Q: The target is DUF2922 domain-containing protein, with this sequence: METLRYTYLYEVISTGEKSEFSQMATSKEEAAALIVARIADLEFTGEEDIKLGDLIAISKQVGDNYVACEGCAS

The starting minibinder is: SPFQRGYEVARELIQEGLMSAEAAASQFREKGERFIDRQFEELKRENRQNEERLRELEEQRERNLREIDRLVEELRRLGLQ

A model of the two together, with the target as the first chain:
Amino acid sequence: METLRYTYLYEVISTGEKSEFSQMATSKEEAAALIVARIADLEFTGEEDIKLGDLIAISKQVGDNYVACEGCAS
Amino acid sequence: SPFQRGYEVARELIQEGLMSAEAAASQFREKGERFIDRQFEELKRENRQNEERLRELEEQRERNLREIDRLVEELRRLGLQ
């Protein structure tokens, strides 16, 4: 199983602030769960306050850089 | 504590190379200060509600004391007959 970088959009419901967050994971489902938990801790709030949006990028580490992984979806 | 959990996530992001130390520290401070302010506002709101309830209770107490005074005078008046 390959570890990839998943980038999701998200919104903090209580503030309406929107951003993106990246997570190394072995699946988009694992990434989604980890992102919600990590953002909730960083925002000092509960996971229910985090609305996860679209997955906007999947990238693969090549050396010290990340490059788009067009064949990594599903 | 929520500060410790947030710190641990921030530290992990720095170690993973996903966030600079400066960015992580700046965001941690901003979000932490916002959280503290939110907690303070909640406490101030609760305090104002308590002050209002106390004022209402004081008014009720005063009404009740006046009623007691009225009834005591009535009882004393009966004893003069």

A: All structures and binding effects described here are computed predictions, and none is a measurement.

Q: What does R to K at position 11 do? This binder residue, in helix 1, has no steady contact with the target.

A: The modelled interaction is essentially unchanged. K11 makes no lasting contact either, and it keeps the positive charge. The starting design remains the parent sequence.

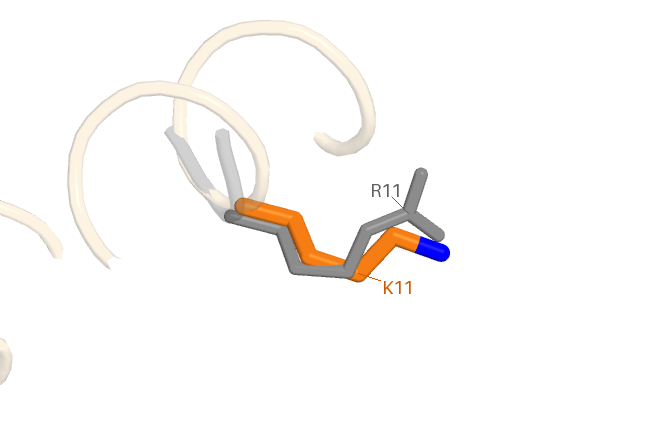
R to K at position 11, with no target residue near enough to draw; close-ups show old side chains gray, new ones orange and target residues blue. Throughout, dashed lines are the polar contacts of just the one model drawn; the text goes by what most predictions agree on, which may be fewer bonds.

Q: Binder E16, in helix 1, forms a salt bridge with target R38. What about E to L at position 16?

A: It scores level with the parent sequence in the predictions and is not kept. L16 makes a backbone hydrogen bond to target Y66. Binder V9 trades target D41 for F21, and binder L18 settles against target R5 and S22, perhaps offsetting the lost bridge.

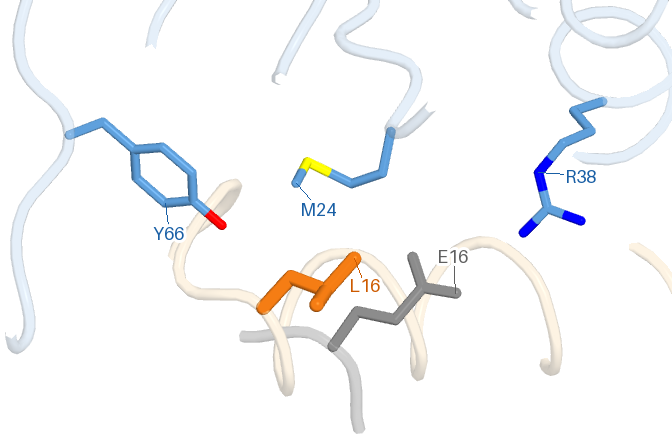
E to L at position 16, with target M24, R38 and Y66.

Q: Take R to F at position 5, K to L at 31 and G to A at 32. Binder R5 pairs with target D41, K31 bridges target E17 and E43 and leans on F44, and G32 grazes F44.

A: The modelled interaction gets weaker, and the variant cannot be placed reliably on the target. Removing positive partners for acidic residues is a plausible cause, though no mutation is isolated.

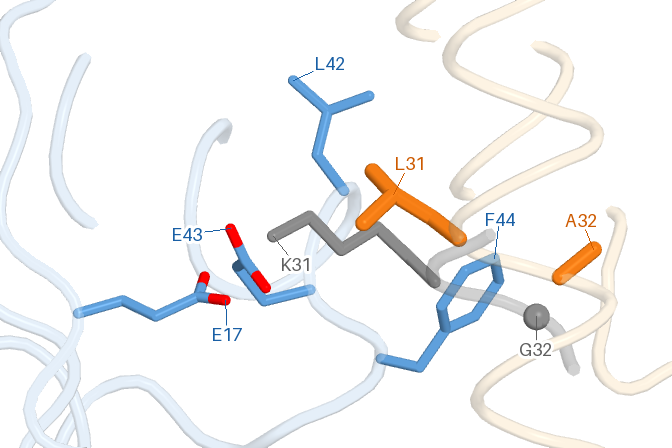
K to L at position 31 and G to A at 32, with target E17, L42, E43 and F44.

Q: How about E to Q at position 12, F to Y at 28 and R to H at 34? The old residues bridge target R38, rest against F44 and bridge E17, respectively.

A: The predicted binding holds about steady, so the parent sequence stays. Q12 hydrogen-bonds to target R38, Y28 still meets F44, and H34 loses E17, while binder L18 gains target R5 and S22. The conservative replacements at 12 and 28 seem to preserve enough.

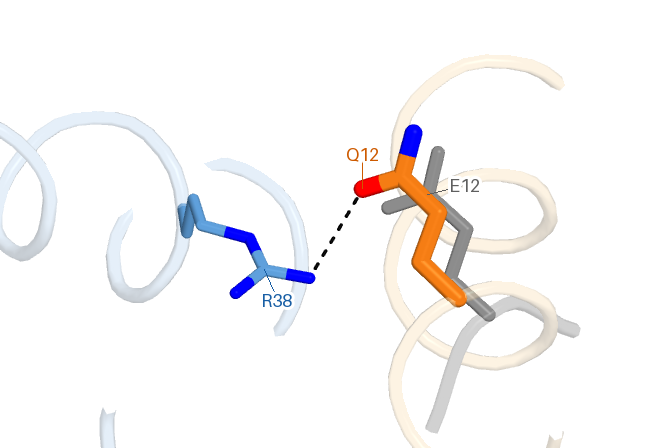
E to Q at position 12, with target R38.

Q: Binder L13 lies against target F21, E16 pairs with target R38, and F35 meets F44. What follows from L to F at position 13, E to A at 16 and F to L at 35?

A: Together they are expected to hurt, and the binding arrangement becomes uncertain. A ring at 13 may crowd target F21, or leucine may cover F44 less well.

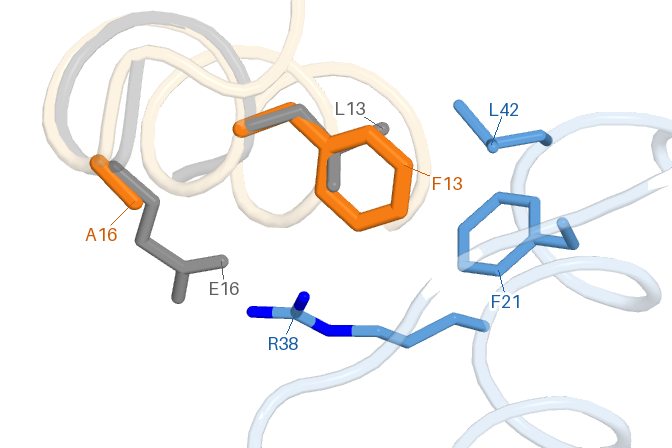
L to F at position 13 and E to A at 16, laid onto the earlier design's pose, with target F21, R38 and L42.

Q: And E to Q at position 16 alone, where the glutamate bridges target R38?

A: It is expected to make little difference and is not kept. Q16 touches target M24 and hydrogen-bonds to Y66 through backbone, while binder V9 and L18 shift as they do with leucine. The charge at 16 appears dispensable in this parent sequence.

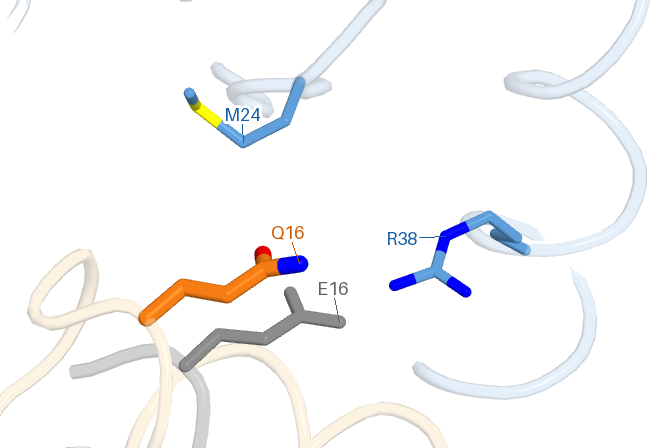
E to Q at position 16, with target M24 and R38.

Q: Consider R to H at position 5, E to H at 16 and L to M at 18. Binder R5 and E16 bridge target D41 and R38, while L18, in a loop, only brushes target R5 and S22.

A: This variant scores below the parent sequence, with no dependable predicted placement. Histidine is shorter than arginine and mostly uncharged, so it may serve target D41 poorly, but the other mutations could contribute.

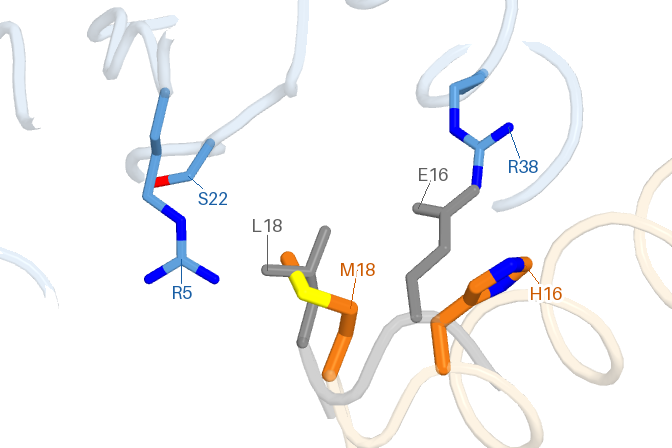
L to M at position 18 and E to H at 16, with target R5, S22 and R38.

Q: What about F to W at position 28, G to I at 32 and R to G at 34, all in helix 2? Binder F28 contacts target F44, G32 skims it, and R34 pairs with target E17.

A: The modelled interaction gets weaker, and its geometry is unresolved. The added bulk may leave too little room for target F44, and glycine at 34 could loosen the helix.

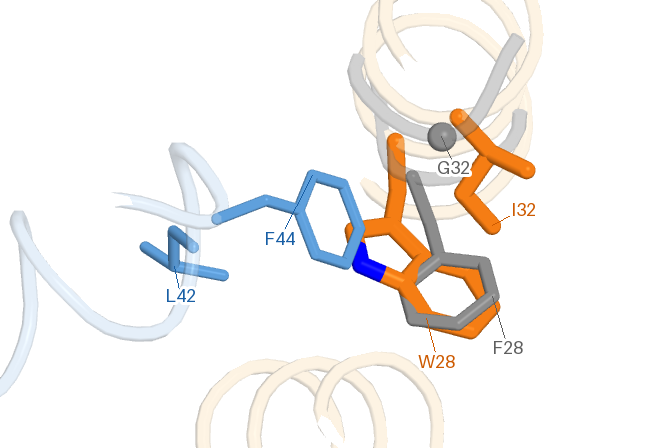
F to W at position 28 and G to I at 32, with target L42 and F44.

Q: What does R to Q at position 34 do by itself, given that arginine's salt bridge to target E17?

A: The modelled interaction hardly moves, and the parent sequence stands. Q34 only just reaches target E17, and binder L18 gains target R5 and S22. The bridge looks optional, perhaps because binder K31 also pairs with E17.

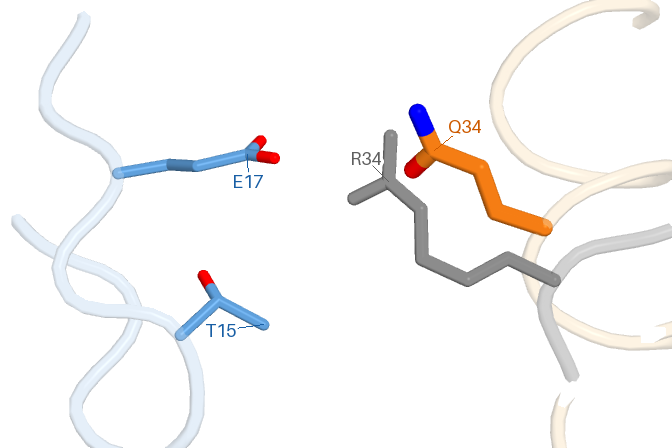
R to Q at position 34, with target T15 and E17.

Q: Take L to R at position 18, K to D at 31 and R to W at 38. Binder L18 brushes target R5 and S22, K31 engages target E17, E43 and F44, and binder R38 hydrogen-bonds to the F44 backbone.

A: The combination is expected to hurt, and no trustworthy complex emerges. Repulsion could explain it, since aspartate would face the target's glutamates and the new arginine would approach target R5.

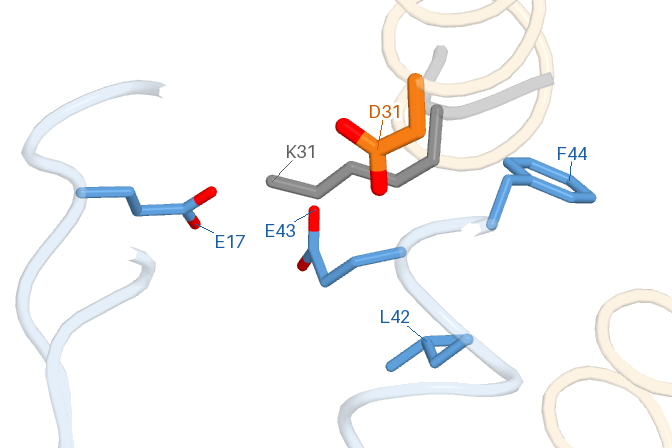
K to D at position 31, with target E17, L42, E43 and F44.

Q: How do F to W at position 3, L to F at 13 and G to A at 32 fare? Binder F3 rests on target F44, L13 on F21, and G32 lightly touches F44.

A: They score below the parent sequence in the predictions, leaving the docking in doubt. Every mutation enlarges a side chain at the interface, which suggests crowding without showing where.

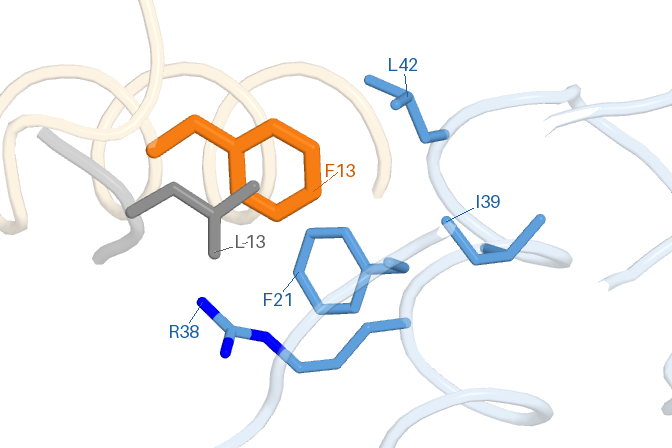
L to F at position 13, with target F21, R38, I39 and L42.

Q: And L to Q at position 18, the loop residue that brushes target R5 and S22?

A: The modelled interaction gets much stronger, and this becomes the parent sequence. Q18 hydrogen-bonds to the backbone of target S22, and binder L13 now also reaches target L42. An amide can pair with a strand's exposed backbone as leucine's side chain cannot, which probably anchors the loop.

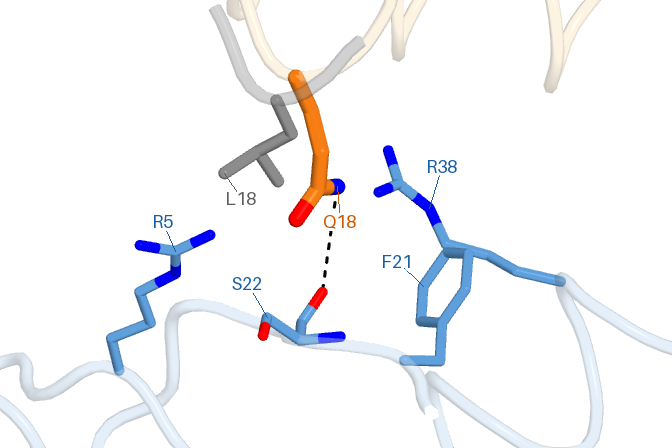
L to Q at position 18, with target R5, F21, S22 and R38.

Q: What about R to M at position 5, L to V at 13 and E to R at 16? The old residues bridge target D41, touch F21 and L42, and bridge target R38, respectively.

A: The variant scores far below the new parent sequence and has no reliable predicted position. Methionine cannot pair with target D41, and arginine at 16 may repel target R38. Valine's part is unclear.

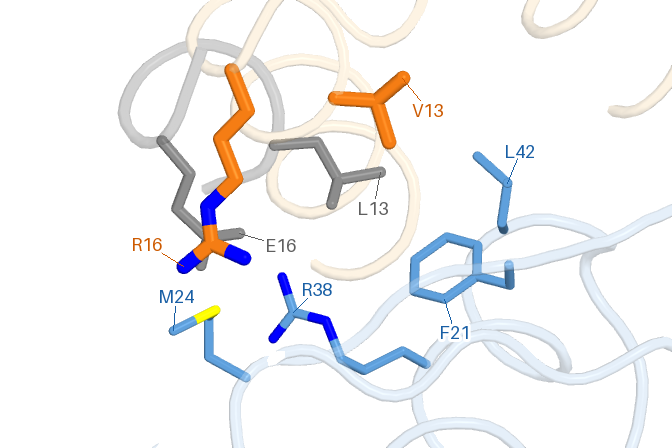
L to V at position 13 and E to R at 16, with target F21, M24, R38 and L42.

Q: Consider E to R at position 8, L to T at 13 and F to W at 35. Binder E8 has no steady contact, L13 touches target F21 and L42, and F35 lies against F44.

A: These are expected to help, and all are carried forward. R8 makes no lasting contact, T13 keeps target F21 but not L42, and W35 stays on F44. Binder P2 gains target F44, and Q18 gains F21. A smaller residue at 13 and a broader ring at 35 may seat the binder better, though the credit cannot be divided.

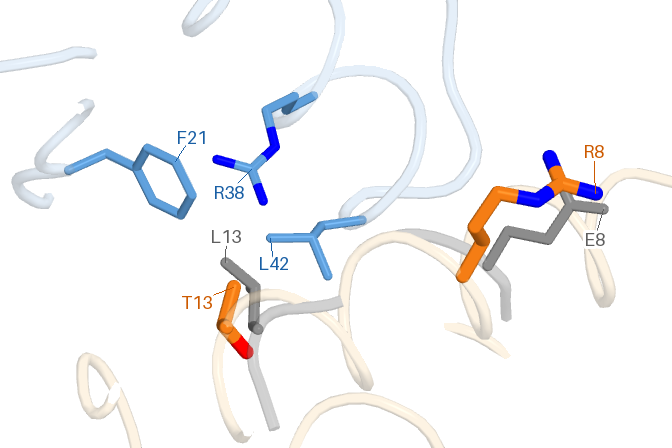
L to T at position 13 and E to R at 8, with target F21, R38 and L42.

Q: What comes of F to Y at position 3, E to Y at 16 and K to L at 31? Binder F3 meets target F44, E16 bridges target R38, and K31 engages E17, E43 and F44.

A: The modelled interaction gets much weaker, without a credible placement. Losing lysine's salt bridges is a likely contributor, since every variant replacing K31 fares worse, although each carries other mutations too.

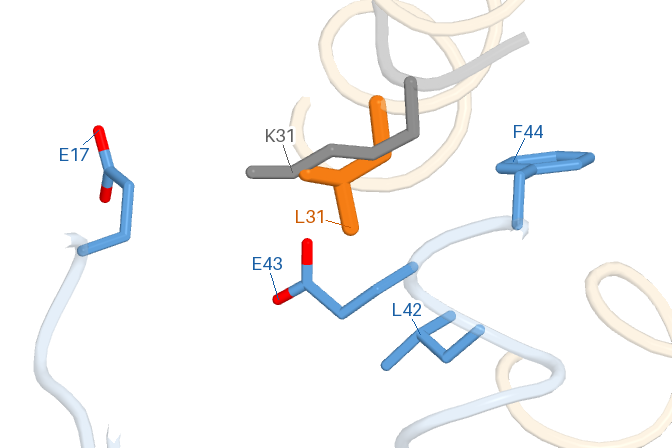
K to L at position 31, with target E17, L42, E43 and F44.

Q: And E to G at position 16, again the partner of target R38?

A: It is expected to hurt badly. G16 merely grazes target R5 and Y66, binder V9 loses target D41, and Q18 loses F21. Leucine and glutamine are tolerated in the starting design, so the lost charge may not be the whole story. Glycine's flexibility could unsettle the helix just before the loop.

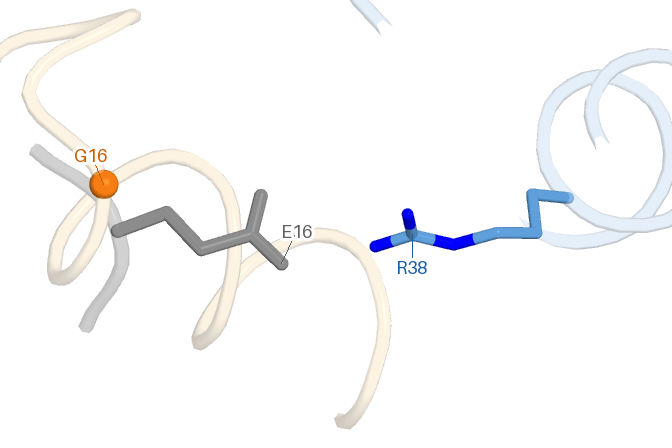
E to G at position 16, with target R38.

Q: Take R to K at position 11, Q to E at 39 and L to I at 57, one in each binder helix. None of the old residues steadily touches the target.

A: The prediction scores far above the parent sequence, and this variant replaces it. The new residues make no steady contact either, and binder R38 loses its hydrogen bond to the target F44 backbone. The contacts do not explain the gain, and K11 alone is neutral in the starting design.

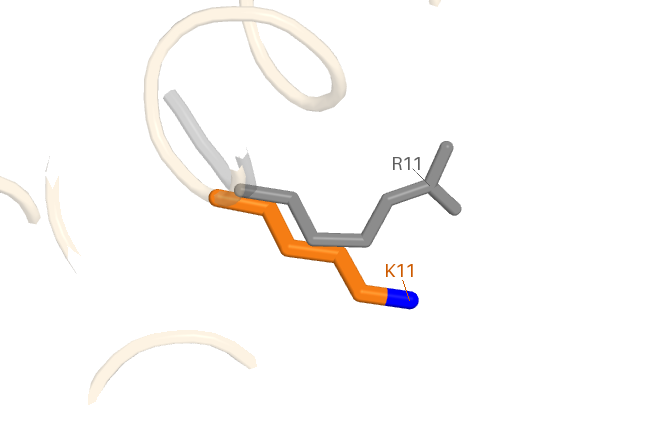
R to K at position 11, with no target residue close enough to draw.

Q: What about E to D at position 12, T to L at 13 and Q to M at 18? Binder E12 bridges target R38, T13 touches F21, and Q18 contacts F21 and hydrogen-bonds to the S22 backbone.

A: The modelled interaction gets far weaker. D12 hardly reaches target R38, L13 keeps F21, and M18 touches S22 without the hydrogen bond. Binder P2 also loses target F44. The shorter acid and the missing amide probably both matter.

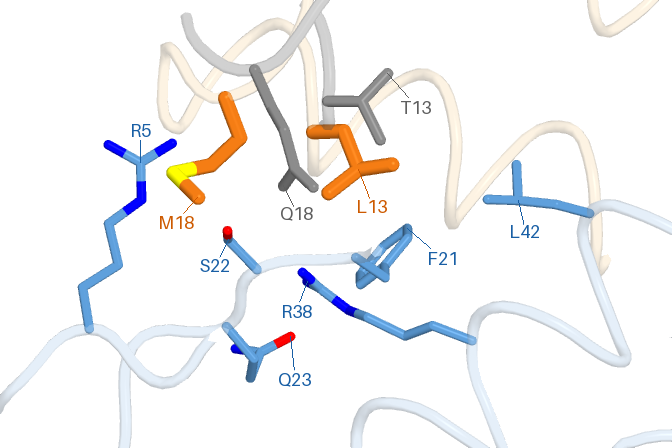
Q to M at position 18 and T to L at 13, with target R5, F21, S22, Q23, R38 and L42.

Q: And Q to E at position 49, a binder loop residue with no steady target contact?

A: Predicted binding stays about the same, so it is not kept. E49 makes no lasting contact either, which probably explains why the added charge matters little.

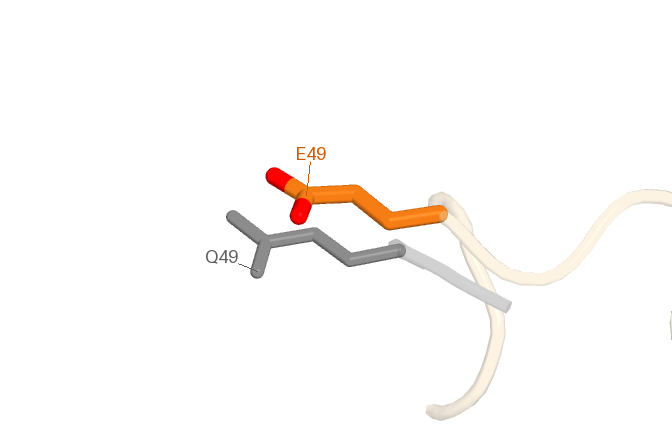
Q to E at position 49, with no target residue close enough to draw.

Q: Which design is best overall?

A: The one carrying R8, K11, T13, Q18, W35, E39 and I57. It scores far above the start, with a confidently predicted interface.

Its sequence is: SPFQRGYRVAKETIQEGQMSAEAAASQFREKGERWIDREFEELKRENRQNEERLREIEEQRERNLREIDRLVEELRRLGLQ

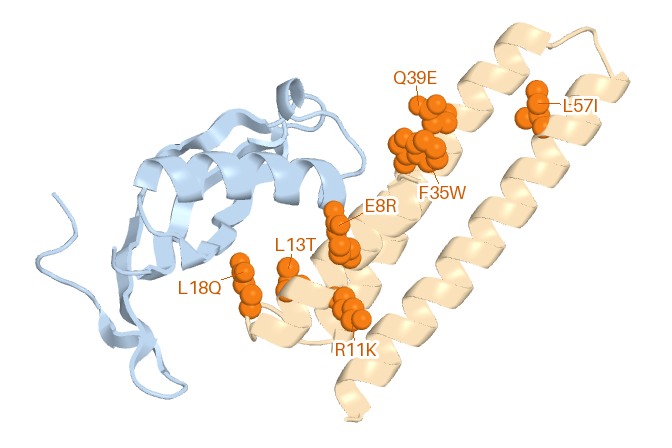
The final complex, with the target pale blue, the binder pale orange and side chains that differ from the start as orange spheres.

Q: What does this target want from a binder?

A: The predictions favor a nonpolar cradle for target F44, made from binder P2, F3, F28 and W35, with glycine left at 32. They also favor V9 against target R38, D41 and L42, and a modest side chain such as threonine at 13 against F21. The clearest single gain is glutamine at 18, hydrogen-bonding to the target S22 backbone.

Around these, the favored charges are complementary: binder R5 for target D41, K31 for target E17 and E43, and E12 and E16 for target R38. Glutamine appears acceptable at 12, 16 or 34 in the starting design.

The predictions argue against glycine at 16. Less certainly, because these mutations come in groups, they disfavor replacing binder R5 or K31, shortening E12, putting phenylalanine at 13, enlarging G32, and placing like charges opposite the target's own.